Computed effects of substitutions in a nanobody against the plasmid maintenance system killer protein

The target was the bacterial plasmid maintenance system killer protein, in the form: MSAPPFELLFTTEAEKVIVDLRSQQQFASKFKKVRKALRLLEQEGPRHPGSHSHDDKSVPGPEGATLWESYVENRTPSAWRIWWIYGPGEGQLTIVTIGPHP
The first parent sequence was a nanobody of 125 residues, with both chains numbered sequentially from their first residue: DVQLVESGGGLVQPGGSLRLSCAASGRTISHSVMGWFRQAPGKEREFVVAIDSGGSTKDAVSLEGRFTISRDNAKNTVYLQINSLRPEDTAVYYCASDSIGLLPVFLDPSDDYYWGQGTLVTVSS

Predicted complex (target, then binder):
């Protein structure tokens, strides 16, 4: 049974999003929100109510893994999410990408 | 959570060298960005140098390459080598860890990093 804190791993796509958010003035507030949401996943785990995590069966994850999403901000149709999967190791979450809901 | 304990600070002469250590416990740092910040008396905490999990490093340009970070994942420890010490390097040096951030964005001391309690370096007679 894996319990927080979780180790976060990042795909190249997720890393690019985070770096781009930091480099653009218009996204300074969004960067802080993304960082806070990632910290919540790490320290409290994906089952913490504030993350509002759920699986997304309509979009398969890497190598067929179940793709999960958690909210970065208030839950609106266009709210930014973090998409992630469990693993590959015990106690790890792999952040696949981050951004607005399509 | 990760706990960070710095050591190796002390009084040194100008032109001297010093090596600081930051021992981590509570979890492995092998996938974290690790770095050093410093805070001189009456100044705000500022970025010094950082290293990512792959060994790539980034330093503050104003420090002219006098500060070198290294990591030893087997010992769960990072080091700061400070060369050609100057009186203006007098500060409390803080180790920081960020498992969420990435090397290009590990710059802002107001971000929610894990912090050590600091070790004092004094450069003067």
């Amino acid at each position: 049974m894996s319990a927080p804190p979780f180790e976060l791993l990042f795909t190249t796509e997720a890393e690019k999003v985070i770096v781009d958010l930091r480099s653009q003035q218009q996204f300074a507030s969004k960067f802080k929100k993304v960082r806070k949401a990632l910290r919540l996943l790490e320290q409290e785990g994906p089952r913490h109510p504030g993350s509002h995590s759920h699986d997304d069966k309509s979009v398969p994850g890497p190598e067929g893994a179940t793709l999960w999403e958690s909210y970065v901000e208030n839950r609106t149709p266009s709210a930014w999410r973090i998409w992630w999967i469990y693993g590959p190791g015990e106690g790890q979450l792999t952040i696949v990408t981050i951004g607005p809901h399509p | 959570d990760v706990q960070l304990v710095e050591s190796g600070g002390g009084l040194v002469q100008p032109g001297g060298s010093l090596r600081l250590s930051c021992a981590a416990s509570g979890r492995t740092i092998s996938h974290s960005v690790m770095g050093w910040f410093r805070q001189a008396p009456g100044k705000e905490r500022e970025f010094v140098v950082a290293i990512d999990s792959g060994g790539s490093t980034k330093d503050a340009v104003s420090l002219e390459g006098r500060f070198t970070i290294s990591r030893d994942n087997a010992k769960n420890t990072v080091y700061l080598q400070i060369n050609s010490l100057r009186p203006e390097d007098t500060a409390v040096y803080y180790c920081a860890s960020d498992s969420i951030g990435l090397l290009p964005v590990f710059l802002d001391p107001s971000d929610d990093y894990y912090w050590g309690q600091g070790t004092l370096v004094t450069v003067s007679s």
The structures and effects reported here all came from a structure prediction model's view of the interface, and none has been confirmed by experiment.

1. The first candidate combined two substitutions in CDR3, I100W and V105D. In the parent sequence, the binder's Ile100 packed against the target's Arg35, Leu38 and Arg39, while its Val105 lay against the target's Val19 and Arg22. The pair was predicted to be strongly deleterious, and the parent sequence was kept. Neither new side chain was placed with confidence, so there were no new contacts to interpret. A charged Asp105 probably suited the apolar surface of the target's Val19 poorly, but the two changes were not separated.

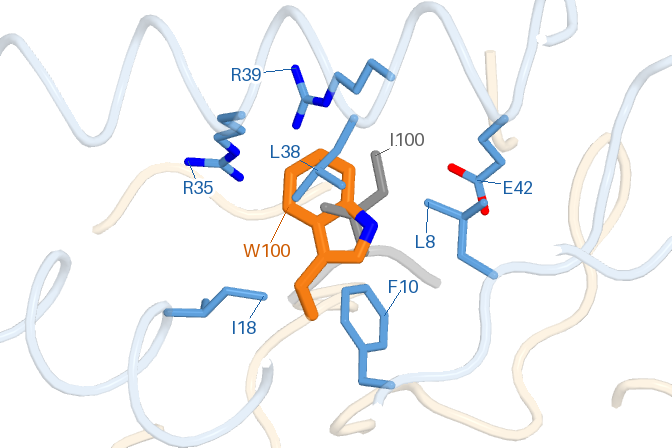
Close-up of I100W with the target's Leu8, Phe10, Ile18, Arg35, Leu38, Arg39 and Glu42; the old side chain is gray, the new one orange and the target's residues blue. These views use one predicted model apiece and draw its polar contacts as dashes; the discussion ignores those that don't recur across predictions.

2. This candidate carried G54S in CDR2 and I100F in CDR3. Gly54 had no steady contact with the target; Ile100 packed on the target's Arg35, Leu38 and Arg39. Predicted affinity rose plainly, and the double substitution became the new parent sequence. Phe100 kept all three of those contacts and added the target's Leu8, Phe10 and Glu42, whereas Ser54 still touched nothing steadily. The larger, aromatic side chain probably covered more of this largely apolar patch, although G54S was not tested apart from it.

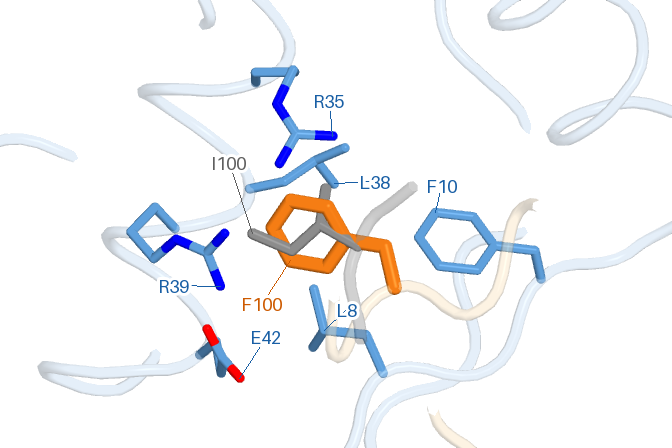
Close-up of I100F with the target's Leu8, Phe10, Arg35, Leu38, Arg39 and Glu42.

3. The next substitution, I29F, fell in CDR1, where the binder's Ile29 made no steady contact with the target. The candidate came out ahead in the prediction by a plain margin and replaced the parent sequence. Phe29 now packed on the target's Pro5, Phe6 and Glu7, and the binder's Leu102 gained contact with the target's Phe10. These gains came despite the loss of a salt bridge between the binder's Arg27 and the target's Glu42. The likely reason is size: the bulkier aromatic ring engaged a stretch of the target that Ile29 had left alone.

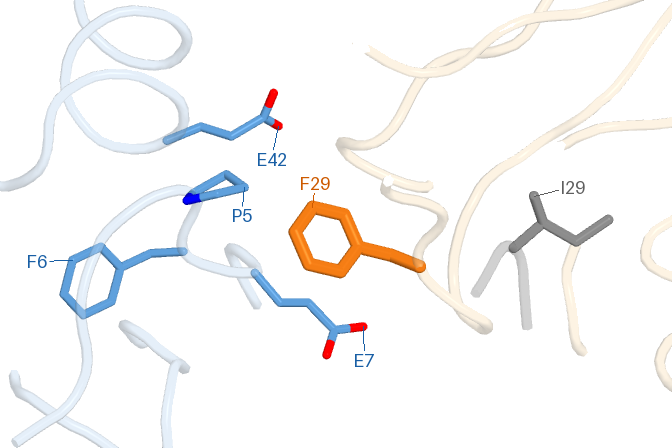
Close-up of I29F with the target's Pro5, Phe6, Glu7 and Glu42.

4. Two CDR3 substitutions, L102K and S110A, were made together. The binder's Leu102 packed on the target's Phe10, Glu15 and Ile18, and its Ser110 hydrogen-bonded to the target's Lys32. The candidate came out behind in the prediction, so the parent sequence did not change. Lys102 kept only a marginal contact with the target's Glu15, and Ala110 had no steady contact at all. Replacing an apolar side chain with a charged one beside the target's Phe10 and Ile18 was probably unfavorable, though the share owed to S110A remained unknown.

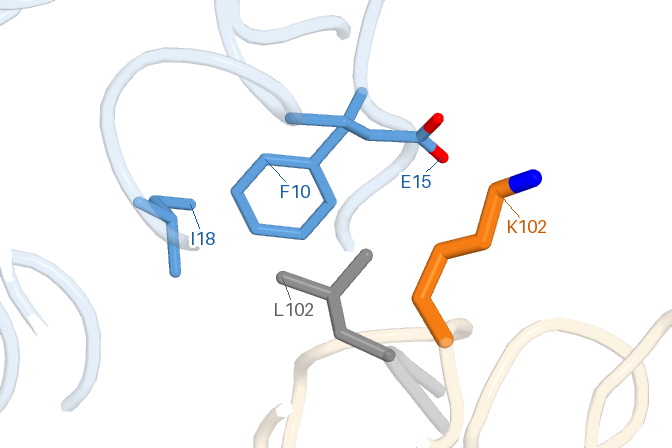
Close-up of L102K with the target's Phe10, Glu15 and Ile18.

5. L107D was tested alone. The binder's Leu107, in CDR3, had no steady contact with the target. The substitution was predicted to be deleterious, and the parent sequence stood. Asp107 did form a salt bridge with the target's Arg22, but the binder's Asp111 lost its own salt bridge to that same arginine, and Ser110 lost its hydrogen bond to the target's Lys32. The new charge pair therefore seems to have replaced existing polar contacts rather than added to them.

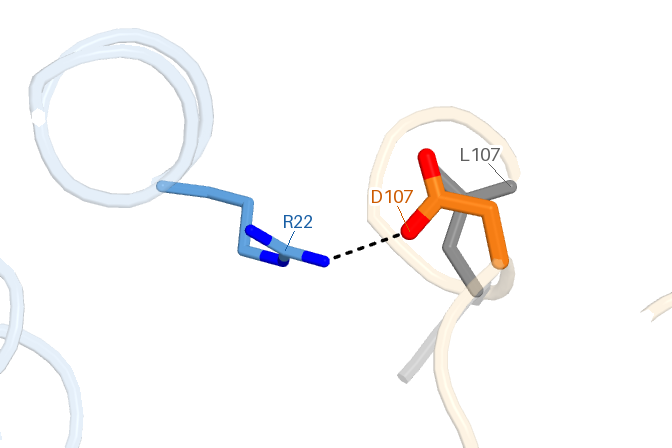
Close-up of L107D with the target's Arg22.

6. D98E lengthened an acidic side chain in CDR3. The binder's Asp98 formed salt bridges with the target's Arg35 and Arg39. Predicted affinity fell sharply, and the substitution was not carried forward. Glu98 retained both salt bridges, so charge alone cannot account for the result. Nearby, however, the binder's Phe100 lost contact with the target's Leu8 and Arg39, and Leu102 lost contact with Phe10. The longer side chain may have disturbed the packing around it.

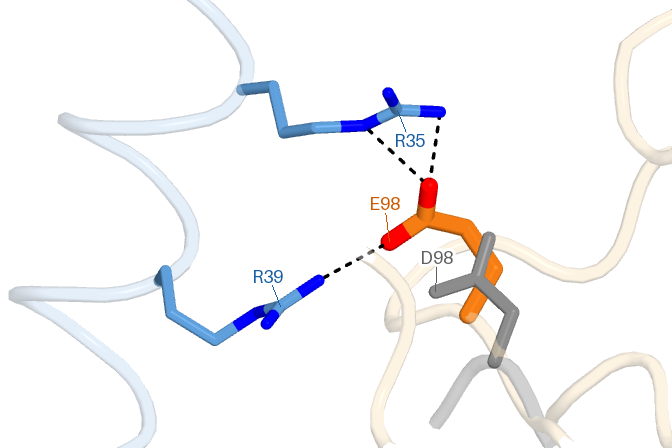
Close-up of D98E with the target's Arg35 and Arg39.

7. This candidate paired R27T in CDR1 with D111Y in CDR3. The binder's Arg27 packed on the target's Pro5; its Asp111 formed salt bridges with the target's Arg22 and Lys32 and packed on Arg35. The pair was predicted to be strongly deleterious, leaving the parent sequence in place. Neither Thr27 nor Tyr111 was positioned reliably. Removing a negative charge that faced basic target residues is a plausible cause, but the effect of R27T was not separated from it.

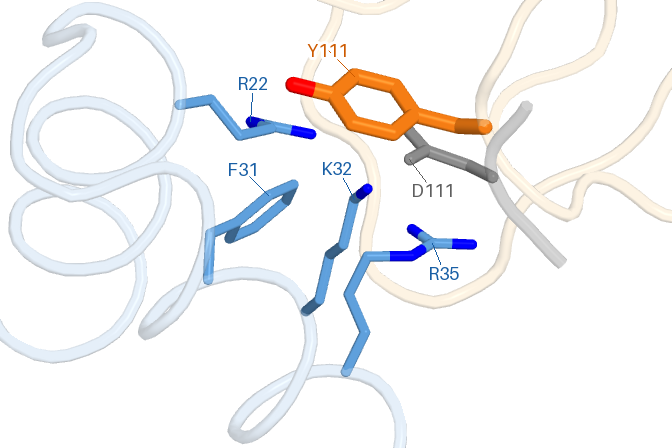
Close-up of D111Y with the target's Arg22, Phe31, Lys32 and Arg35.

8. S32Y placed a large aromatic side chain in CDR1, where the binder's Ser32 had no steady contact with the target. The candidate fell behind the parent sequence in the prediction and was set aside. Tyr32 made only a fleeting contact with the target's Glu42, and no other contact was recorded as changed. The extra bulk evidently brought little new interaction, but the contacts do not explain why the prediction worsened.

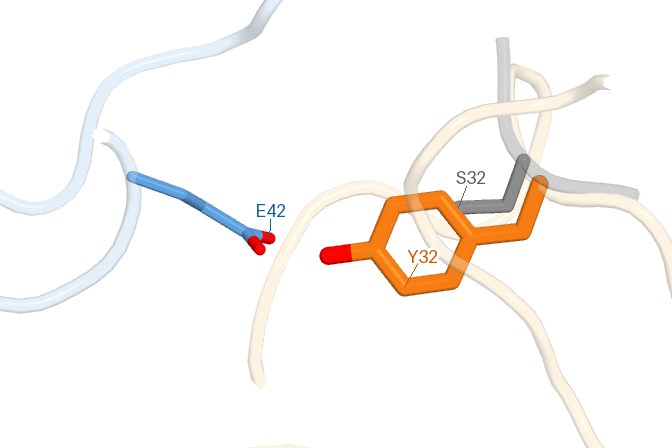
Close-up of S32Y with the target's Glu42.

9. S99K and D108Q were introduced together in CDR3. The binder's Ser99 hydrogen-bonded to the target's Arg39 and Glu42, while Asp108 both packed on and formed a salt bridge with the target's Arg22. Predicted affinity dropped by a large margin, and the parent sequence was retained. Neither replacement had a dependable position in the model. Both changes made the binder less negative near basic target residues, which may have been unfavorable; their separate contributions cannot be assigned.

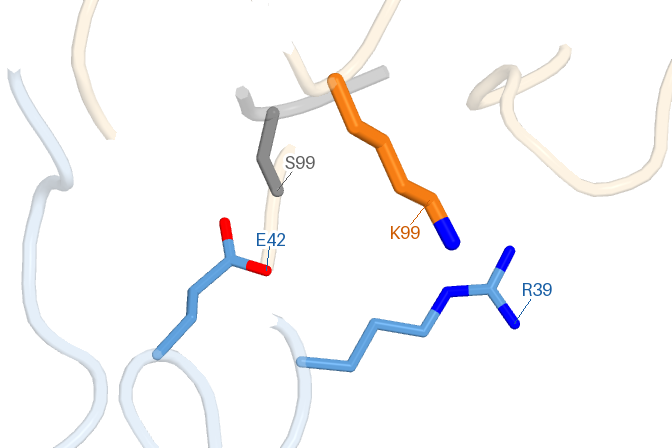
Close-up of S99K with the target's Arg39 and Glu42.

10. D112Y replaced another CDR3 acid. The binder's Asp112 formed salt bridges with the target's Arg35 and Arg39, and its backbone hydrogen-bonded to Arg39. This single substitution was predicted to be strongly deleterious, and the parent sequence remained as it was. Tyr112 kept only slight contact with the target's Arg35, and the whole binding pose shifted. The binder's Leu102 lost the target's Phe10, and Val105 lost Ile18 and Val19. The loss of a negative charge facing two arginines is the likeliest reason.

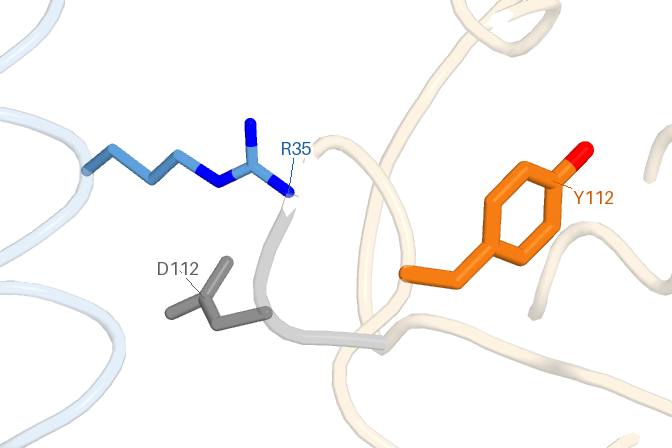
Close-up of D112Y, with the old binder laid onto the new pose, and the target's Arg35.

11. Two tyrosines entered together through F29Y in CDR1 and L102Y in CDR3. The binder's Phe29 packed on the target's Pro5, Phe6 and Glu7, and Leu102 on the target's Phe10, Glu15 and Ile18. The candidate came out far behind in the prediction and was not adopted. Tyr29 lost all steady contact, while Tyr102 kept only the target's Glu15. The added polar hydroxyl groups may have suited these partly apolar sites poorly, but the two positions were not tested separately.

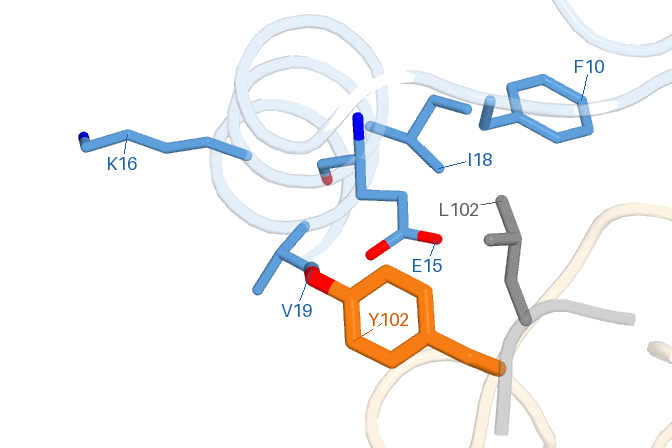
Close-up of L102Y with the target's Phe10, Glu15, Lys16, Ile18 and Val19.

12. P104G and L107D formed the next CDR3 pair. The binder's Pro104 packed on the target's Val19, whereas Leu107 had no steady contact. The pair was predicted to be beneficial by a plain margin and became the new parent sequence. Gly104 only grazed the target's Val19, while Asp107 formed a salt bridge with Arg22, again as the binder's Asp111 lost its own. Because L107D alone had been unfavorable in the same parent sequence, the gain depended on P104G or on the combination. Greater loop flexibility at Gly104 may have helped, but P104G was never tested alone.

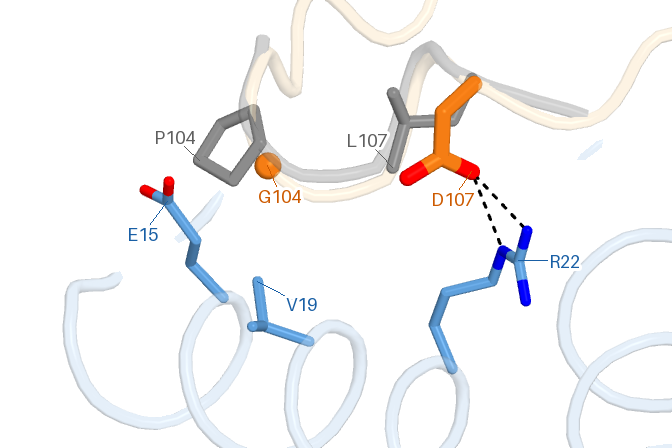
Close-up of P104G and L107D with the target's Glu15, Val19 and Arg22.

13. S110G removed a small polar side chain from CDR3. The binder's Ser110 hydrogen-bonded to the target's Lys32. The substitution was predicted to be neutral, and the parent sequence was kept. Gly110 had only a trace of contact with the target's Lys32. That single hydrogen bond therefore appears to have contributed little in this setting, perhaps because acidic binder residues nearby already engaged the same lysine.

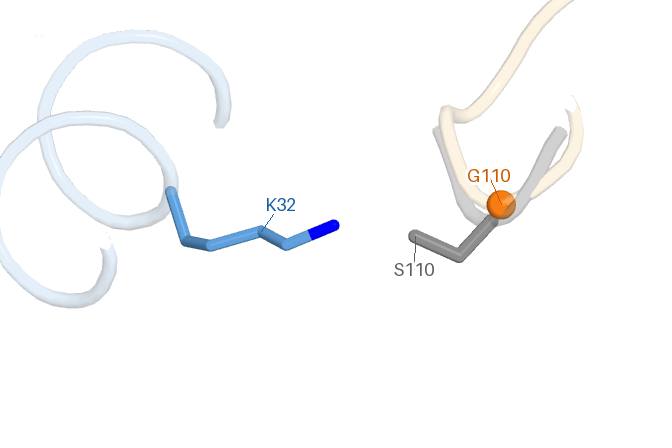
Close-up of S110G with the target's Lys32.

14. This candidate carried S99P and D108R, both in CDR3. The binder's Ser99 hydrogen-bonded to the target's Arg39 and Glu42, and its Asp108 formed a salt bridge with the target's Lys32. Predicted affinity fell by a large margin, so the parent sequence stayed in use. Pro99 barely met its former partners, and Arg108 packed close to the target's Arg22, a residue of like charge. That repulsion probably counted against the design, although the loss at position 99 may have mattered as well.

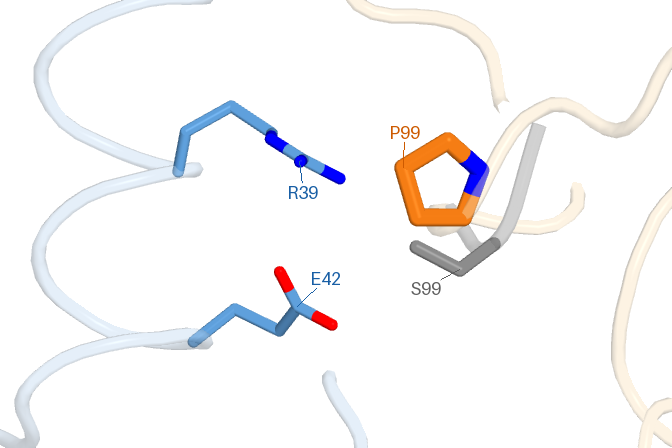
Close-up of S99P with the target's Arg39 and Glu42.

15. H31K in CDR1 was combined with Y114N in CDR3. The binder's His31 packed on and hydrogen-bonded to the target's Glu7, while Tyr114 had only marginal contact with the target's Gln43. The prediction showed no meaningful change, and the parent sequence was not replaced. Lys31 formed a salt bridge with the target's Glu7; Asn114 had no steady contact. Opposite charges may have made up for the lost histidine contacts, but the pair's overall result does not show what each substitution did alone.

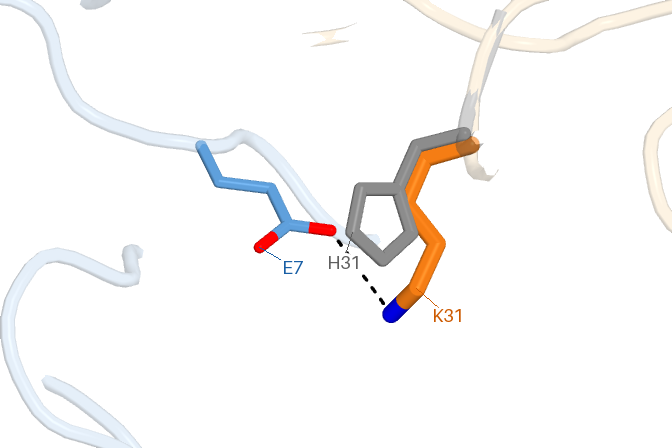
Close-up of H31K with the target's Glu7.

16. F100D put an acid at a central CDR3 position. The binder's Phe100 packed on the target's Leu8, Phe10, Arg35, Leu38, Arg39 and Glu42. The substitution was predicted to be strongly deleterious, and the parent sequence was unchanged. Asp100 gained a salt bridge with the target's Arg35 but lost the broad packing. One favorable charge pair probably could not repay the loss of a large aromatic side chain from the target's apolar Leu8, Phe10 and Leu38.

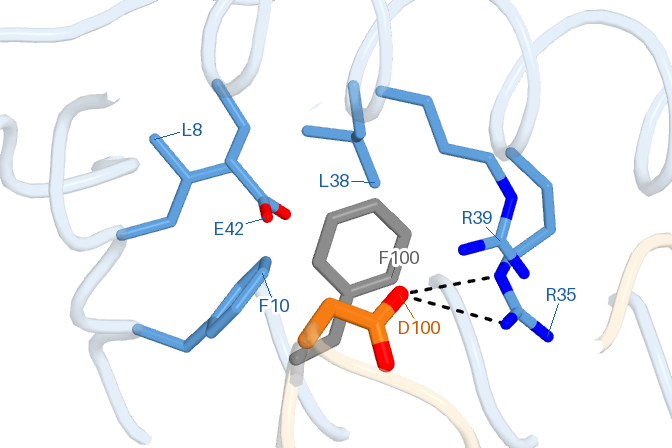
Close-up of F100D with the target's Leu8, Phe10, Arg35, Leu38, Arg39 and Glu42.

17. D98E appeared again, now joined by S110Y. In the current parent sequence, the binder's Asp98 formed salt bridges with the target's Arg35 and Arg39, and Ser110 hydrogen-bonded to the target's Lys32. The candidate came out far behind in the prediction and was discarded. Glu98 again kept both salt bridges, while Tyr110 made no steady contact. The binder's Ser99 lost its hydrogen bonds to the target's Arg39 and Glu42. As in the earlier test of D98E alone, the extra length may have upset neighboring contacts, though S110Y could also have contributed.

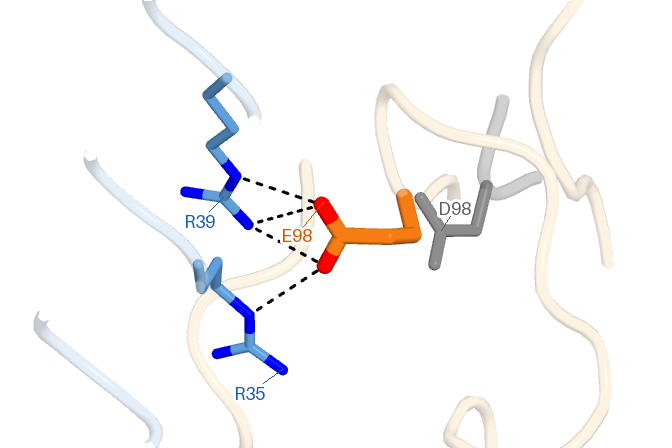
Close-up of D98E with the target's Arg35 and Arg39.

18. V105F enlarged an apolar CDR3 side chain. The binder's Val105 packed on the target's Ile18, Val19, Arg22 and Phe31. Predicted affinity fell sharply, and the parent sequence was retained. Phe105 still packed on the target's Ile18 and Phe31 and reached Leu38, but it lost Val19 and Arg22. Apolar character was preserved, so size is the more likely problem: the larger ring apparently fitted this site less well than valine.

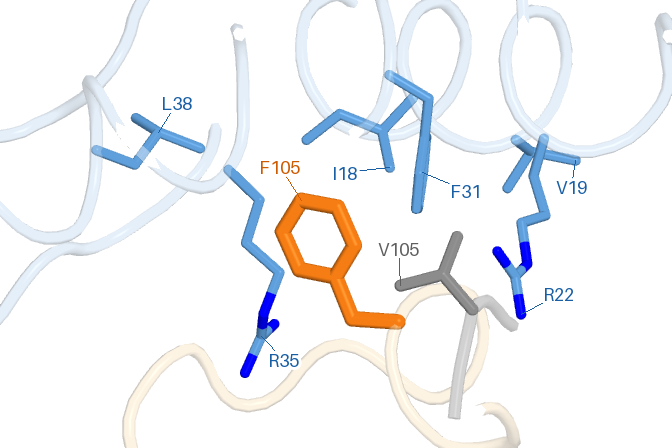
Close-up of V105F with the target's Ile18, Val19, Arg22, Phe31, Arg35 and Leu38.

The overall best design was the parent sequence established by candidate 12, which differed from the starting nanobody by I29F, G54S, I100F, P104G and L107D and was predicted to be far better than it: DVQLVESGGGLVQPGGSLRLSCAASGRTFSHSVMGWFRQAPGKEREFVVAIDSSGSTKDAVSLEGRFTISRDNAKNTVYLQINSLRPEDTAVYYCASDSFGLLGVFDDPSDDYYWGQGTLVTVSS

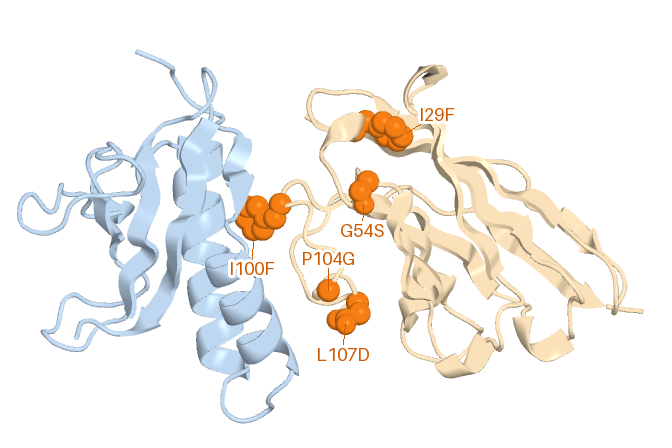
The whole final complex, with the target in pale blue, the binder in pale orange and the side chains that differ from the start as orange spheres.

Taken together, the predictions favor a binder that sets an apolar, aromatic center among well-placed acids. At binder position 100, Phe covers the target's Leu8, Phe10 and Leu38, and Asp is a poor substitute even with a salt bridge. Position 105 favors the compact, apolar Val over Phe. Leu is the best-supported choice at 102, and Phe at 29, where it reaches the target's Pro5 and Phe6; the evidence against Lys or Tyr at 102 and Tyr at 29 comes only from paired substitutions.

The target's Arg22, Lys32, Arg35 and Arg39 call for negative charge, but its placement matters. Asp is favored at 98, where the longer Glu did poorly, and at 112, where Tyr did. Asp also appears suitable at 108 and 111, as does small, polar Ser at 99, though the changes there were tested only in pairs. Asp107 was favorable only alongside Gly104, so an added salt bridge should not be assumed to help by itself.

Some positions look more forgiving. Gly was tolerated at 110, and Lys31 with Asn114 was neutral as a pair. The predictions advise against Tyr at 32, positive charge near the target's arginines, and polar or charged replacements in the apolar center.